# Recognition of a helical protein surface by a minibinder

The site on the bacterial SCP orthologue domain-containing protein from Propionibacteriaceae posed a problem of mixed chemistry. Its helical surface interspersed alanines, leucines and a tryptophan with polar and charged groups, so a partner had to cover nonpolar patches while leaving their neighbours solvated or hydrogen-bonded.

Target sequence: MVVDLALEELATAERAAMTESVRALTQVLTERYPGRTIEVRIPPYAAVQVGALSAGPSHTRGTPPNVVEFAPETFWELATGRQSWQRAAASGTLTFSGVHAGETARMFPIVKIR

Starting sequence of the 69-residue minibinder: LKMTFSELIRELREEAEELEREGADPRAVAYLRFLADIVDALEPYPGGPGARRFAEFAERVLERIRRRR

Predicted starting complex, target first:
Amino acid sequence: MVVDLALEELATAERAAMTESVRALTQVLTERYPGRTIEVRIPPYAAVQVGALSAGPSHTRGTPPNVVEFAPETFWELATGRQSWQRAAASGTLTFSGVHAGETARMFPIVKIR
Amino acid sequence: LKMTFSELIRELREEAEELEREGADPRAVAYLRFLADIVDALEPYPGGPGARRFAEFAERVLERIRRRR
């Protein structure tokens, strides 16, 4: 009885923690790499714009948009250095498209967890 | 936020250890450790609105757990 209530409460709290952590980490990302060249998506928690590492006037005039999409757990693991970009891309939990989207790999890890 | 990030990290980890010793659900223990790890990861950026918001969320969770005991 008490265990069942704790499990439901835990699931809600875990979603809230994932939401808040993704938002905090994407905030750090946009501060470190300002710009509107690449869209970083972590559905359903966040979608933010970051600048390509080349500071030039790269823009999507007539070209496909630059998009990187992460599964939420994958974003967390990449952000904290617990998984490599190469493994995540190979597993399909990270996808990207557009000529500059691959530059996003150099933005990770965002933080270090000891 | 009433605590510094360092104080909050310590308090979350201490509470997780206490719950573990009391035989609480391992998922509850893991949850508190997860919150502490995120606050720890965000500590270099304590002035950012996202980091502060997460820390305030984690502090509220700790207070709620302590009240229920």

Binder helix 2 lay against target residues including L10, A17, W76 and I113, while helix 3 faced target E9, A16 and E20. All structures and binding effects described here were model predictions, and experiments might show something different. Each variant was compared with the parent sequence, meaning the best design up to that point.

## G48N

The binder loop mutation G48N increased predicted affinity greatly. Glycine had made no lasting contact, whereas asparagine rested against target Q27 and V28 and hydrogen-bonded to E31 and the backbone of Q27. This polar anchor probably outweighed losses elsewhere, including the hydrogen bond from binder Y45 to target R32. The variant became the parent sequence.

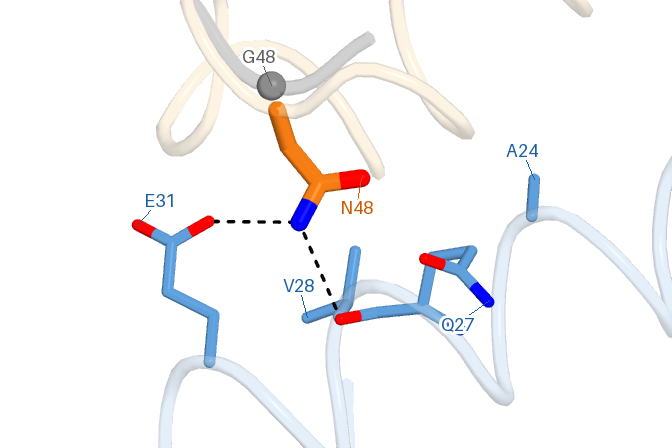
G48N beside target A24, Q27, V28 and E31, with the old side chain in gray, the new one in orange and target residues in blue. Throughout, dashed lines are the polar contacts of just the one model drawn; the text follows the consensus of the predictions, so the two can differ.

## I38M

With I38M in helix 2, predicted affinity rose. In the parent sequence, isoleucine had met only target W76; methionine kept that contact and also reached S21 and L25. Its longer, unbranched side chain appeared to follow this largely nonpolar patch more closely. The mutation was carried forward.

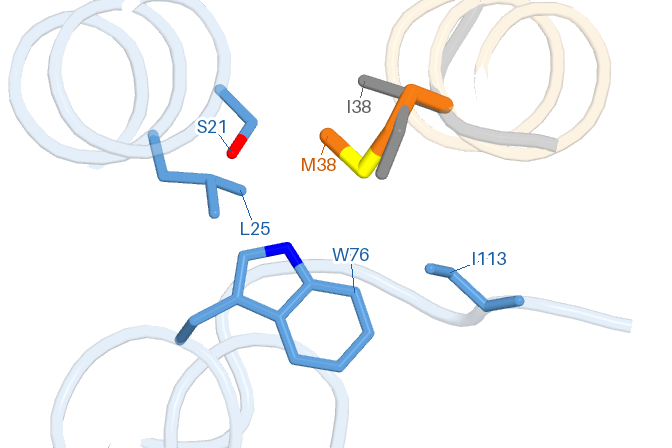
I38M with target S21, L25, W76 and I113.

## A51W

A51W in helix 3 was predicted to be strongly deleterious and was discarded. Alanine had only grazed target A24, and with tryptophan the complex could not be modelled reliably. The indole ring may have been too large for the space, although no dependable contacts were available to confirm this.

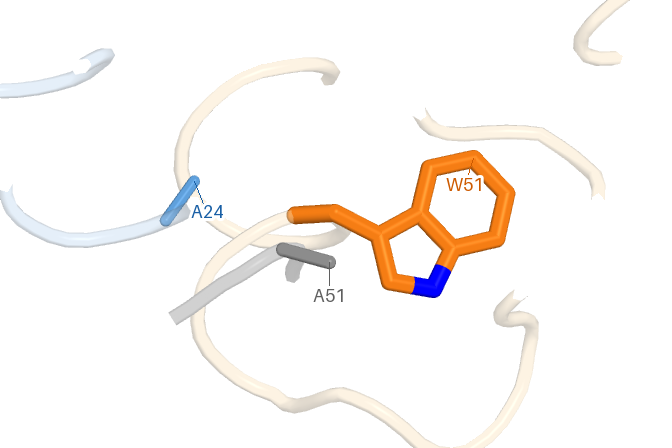
A51W next to target A24.

## R68A

Predicted affinity was essentially unchanged by R68A in helix 3. Arginine had formed a salt bridge with target E9, and alanine made no persistent contact. The ion pair seemed dispensable, as those exposed to water often are. The parent sequence was retained.

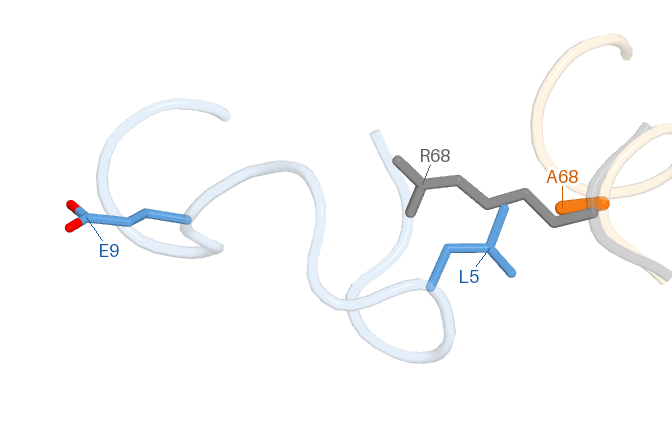
R68A near target L5 and E9.

## R53K

The helix 3 mutation R53K was predicted to be neutral and was not adopted. Arginine had paired with target E20 while lying close to the positive charge of target R23; lysine merely brushed E20. Losing an attraction and a repulsion together may have left the balance unaltered.

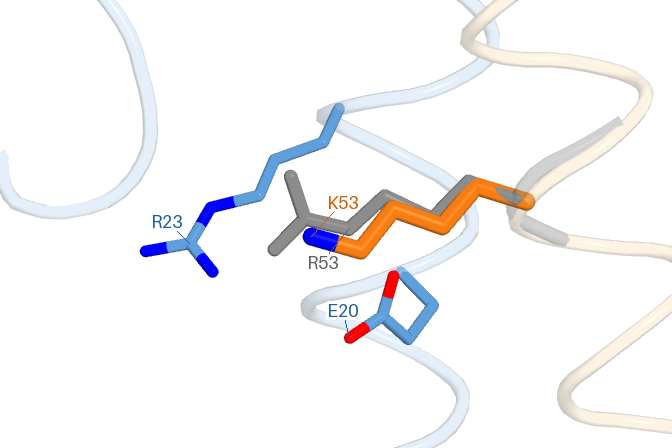
R53K with target E20 and R23.

## A28Y+L35V+F54Y

Combining A28Y+L35V+F54Y left predicted affinity about level. In binder helix 2, Y28 made fuller contact with target L10 than alanine had, and V35, like leucine, only skimmed target A17. In helix 3, Y54 preserved the packing against target E20 and S21, reached A24 and hydrogen-bonded to S21. The added contacts brought no evident net gain, and none of the mutations was kept.

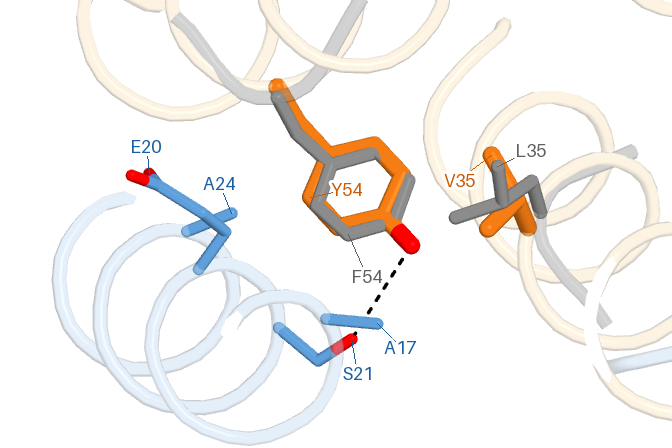
F54Y and L35V among target A17, E20, S21 and A24.

## F34Y+F57D+R68A

Predicted affinity fell with F34Y+F57D+R68A, and the variant was set aside. Y34 in helix 2 still lay against target A17 and W76 and added hydrogen bonds to S21 and W76. In helix 3, D57 gave up the ring's contacts with target A16, A17 and E20 and brought a negative charge near E20, while A68 lost the bridge to target E9.

Because R68A alone had been neutral, repulsion from D57 was a plausible cause. A cost of burying the Y34 hydroxyl could not be excluded.

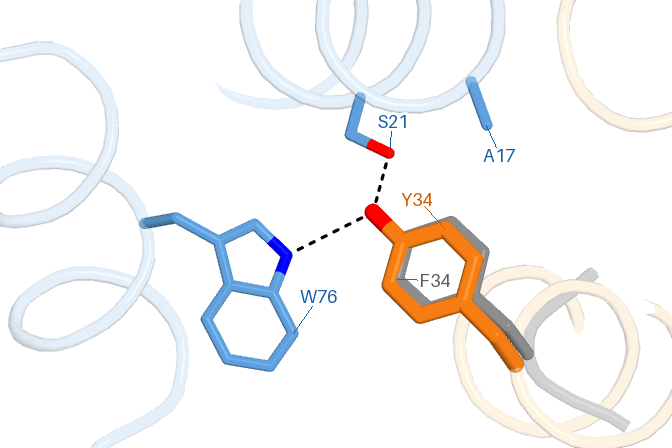
F34Y with target A17, S21 and W76.

## D25N

D25N, in the loop before helix 2, had no appreciable effect on predicted affinity. Aspartate had lightly touched target L10, and asparagine made similarly glancing contacts with L5, L7 and L10. The position seemed too peripheral for its charge to matter, and D25 stayed.

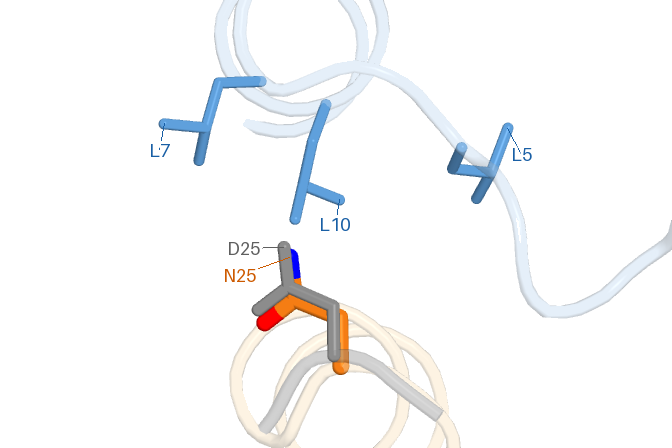
D25N near target L5, L7 and L10.

## Y31L+D40E+R68A

The variant Y31L+D40E+R68A was predicted to be beneficial. In helix 2, Y31 had covered target L10, A13, E14 and A17 and hydrogen-bonded to the A13 backbone; leucine retained only the L10 contact. Binder D40 had no stable partner in the parent sequence, but the longer glutamate formed a salt bridge with target R114, against which binder R13 and D37 also settled. A68 again relinquished target E9.

Closer engagement of R114 offered one explanation, but neither D40E nor Y31L was tested alone, so neither could be credited. All three mutations entered the parent sequence.

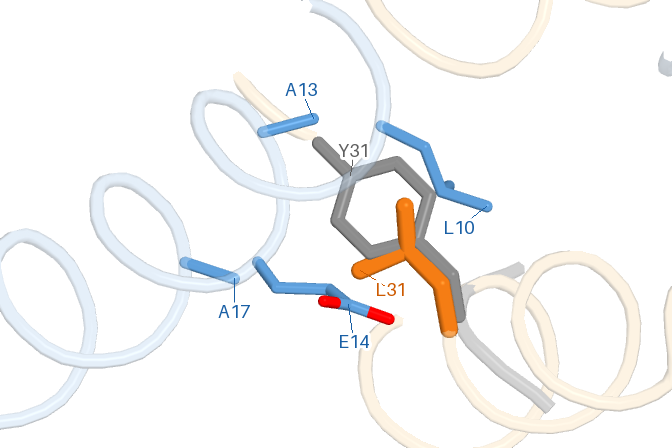
Y31L with target L10, A13, E14 and A17.

## F57I

Predicted affinity held steady with F57I in helix 3. Phenylalanine had spanned target A16, A17 and E20, whereas isoleucine met only E20. New packing by binder L31 on target A13 and E14, and by binder F34 on target M18, may have compensated. An aromatic ring thus seemed optional here, although F57 was retained.

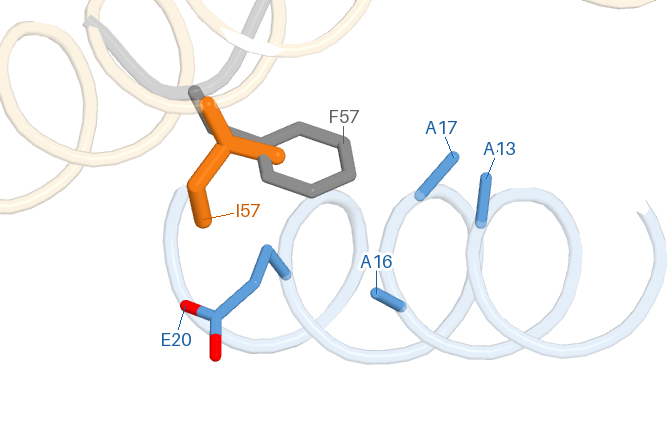
F57I beside target A13, A16, A17 and E20.

## R69V

At the binder's C-terminus, R69V was predicted to be neutral. Arginine had no consistent contact with the target, and valine scarcely reached target V3, probably burying too little surface to matter. The parent sequence stood.

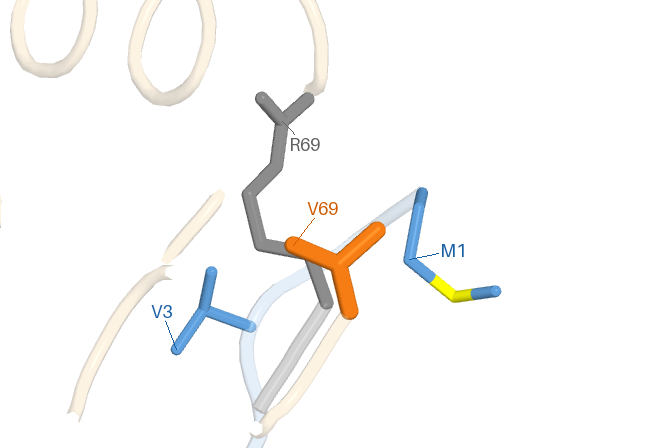
R69V near target M1 and V3.

## M38A

M38A in helix 2 caused predicted affinity to fall sharply and was rejected. Alanine still touched target W76 but lost methionine's contacts with S21 and L25, and binder R13 and D37 ceased to pack against target R114. Together with the isoleucine comparison, this suggested that position 38 needed enough length to cover the patch beyond W76.

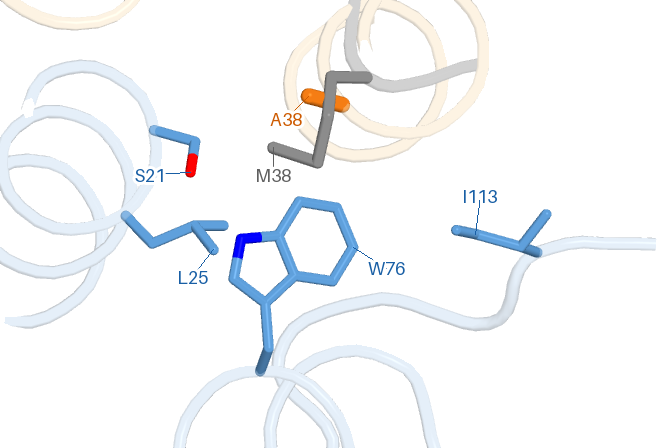
M38A with target S21, L25, W76 and I113.

## L19F+F54N+A68F

A large decrease in predicted affinity followed L19F+F54N+A68F. Binder F19 in helix 1 and F68 in helix 3 reached target V3 and L5, respectively, from previously unengaged positions. N54 stayed against target E20 but lost the ring's contacts with S21 and A24. Peripheral gains may have failed to replace central packing, though the individual effects were not separated. The variant was dropped.

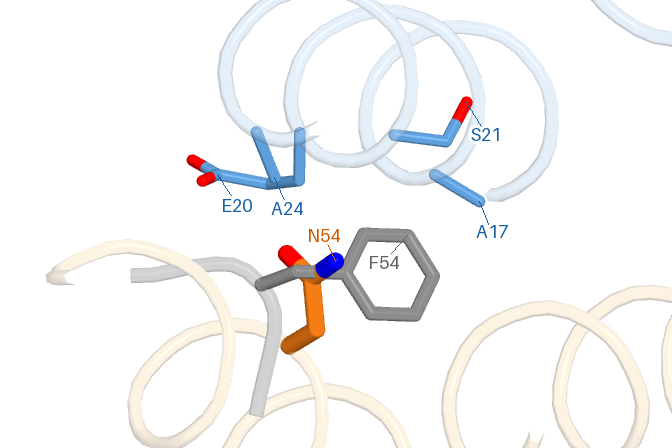
F54N among target A17, E20, S21 and A24.

## M38K+R53E+A68R

The combination M38K+R53E+A68R was predicted to be highly deleterious and was not kept. K38 contacted target W76 but no longer S21 or L25. E53 lost the salt bridge to target E20, and the restored R68 only brushed target E9. Lysine resembles methionine in length, but its charge is costly to bury, which probably contributed. An acidic residue at binder position 53, near target E20, could also have played a part.

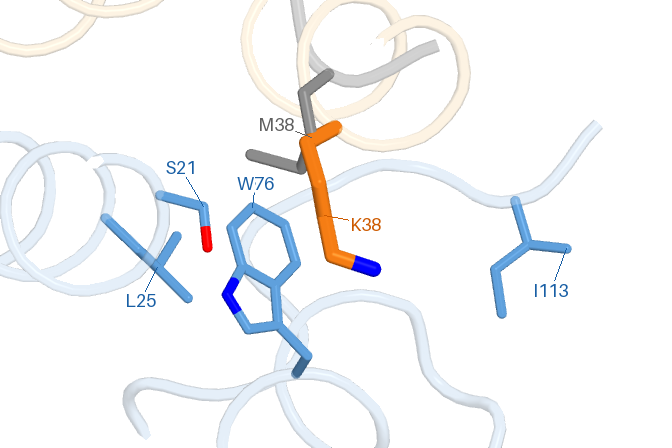
M38K with target S21, L25, W76 and I113.

## N48A

Predicted affinity decreased steeply with the loop mutation N48A. Alanine lost the hydrogen bonds to target E31 and the Q27 backbone, along with packing against Q27 and V28, and kept just a faint contact with E31. New hydrogen bonds from binder Y45 and the G50 backbone apparently did not compensate. Both glycine and alanine were therefore inferior to asparagine, pointing to the reach and polarity of its amide. N48 remained.

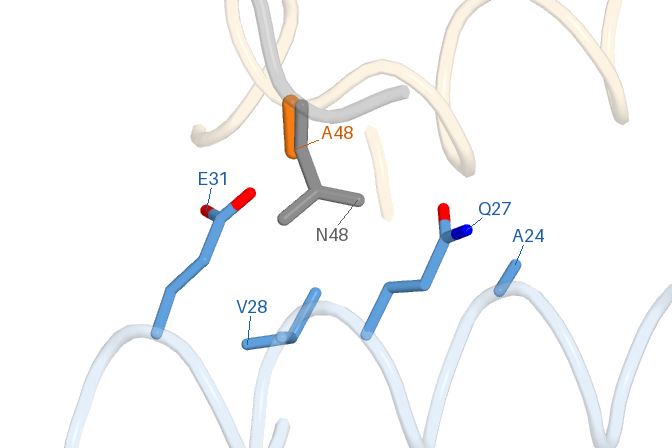
N48A beside target A24, Q27, V28 and E31.

## R13D

The charge reversal R13D in helix 1 made little difference to predicted affinity. Arginine had lain against target R114 despite their like charges; aspartate formed a salt bridge with it, as did binder D37. These seemingly favorable contacts did not explain the flat result, and the mutation was not adopted.

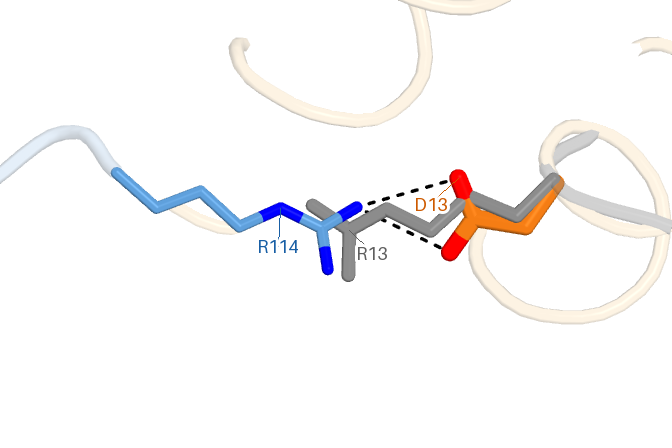
R13D next to target R114.

## F54S

F54S in helix 3 lowered predicted affinity. Serine hydrogen-bonded to the backbone of target E20 but surrendered the ring's packing against E20, S21 and A24, and binder M38 lost touch with target L25. As tyrosine had been tolerated in one combination and asparagine had accompanied a loss in another, the position appeared to favor a large ring. F54 was kept.

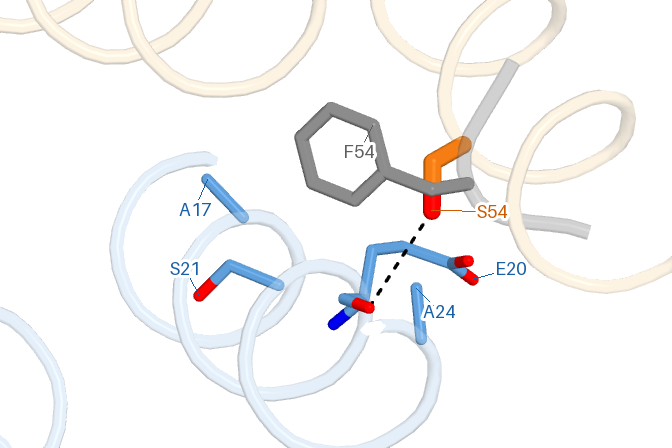
F54S among target A17, E20, S21 and A24.

## The resulting design

The best design carried Y31L+I38M+D40E+G48N+R68A. Its predicted affinity was far higher than that of the starting sequence, and its interface was modelled with confidence.

Final sequence: LKMTFSELIRELREEAEELEREGADPRAVALLRFLADMVEALEPYPGNPGARRFAEFAERVLERIRRAR

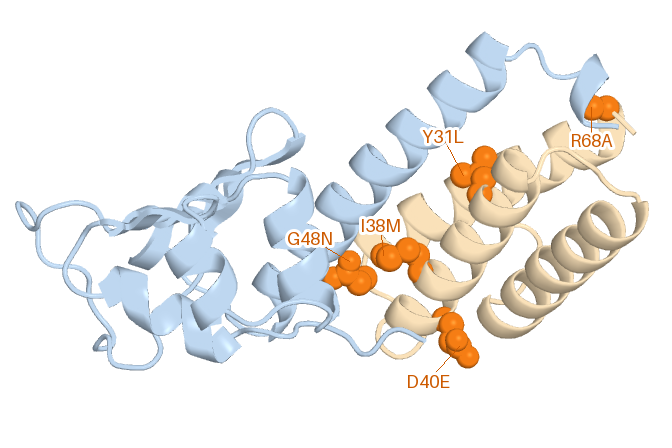
The whole final complex, with the target in pale blue, the binder in pale orange and side chains that differ from the start as orange spheres.

## What the predictions favored

Three binder positions most clearly carried the interface. The predictions favored a long, flexible, uncharged side chain at 38, where methionine covered target S21, L25 and W76; an asparagine at 48, hydrogen-bonding to target Q27 and E31; and an aromatic ring at 54, lying over target E20, S21 and A24. Binder L31 and E40 were favored as part of a combination, and either phenylalanine or isoleucine served at 57. Binder positions 13, 25, 53, 68 and 69 tolerated the single mutations tried, even when salt bridges were made or broken.

The predictions argued against tryptophan at binder position 51 and against small side chains at 38, 48 or 54. With less certainty, because the evidence came from combined mutations, they also disfavored a positive charge at 38 and acidic residues facing target E20.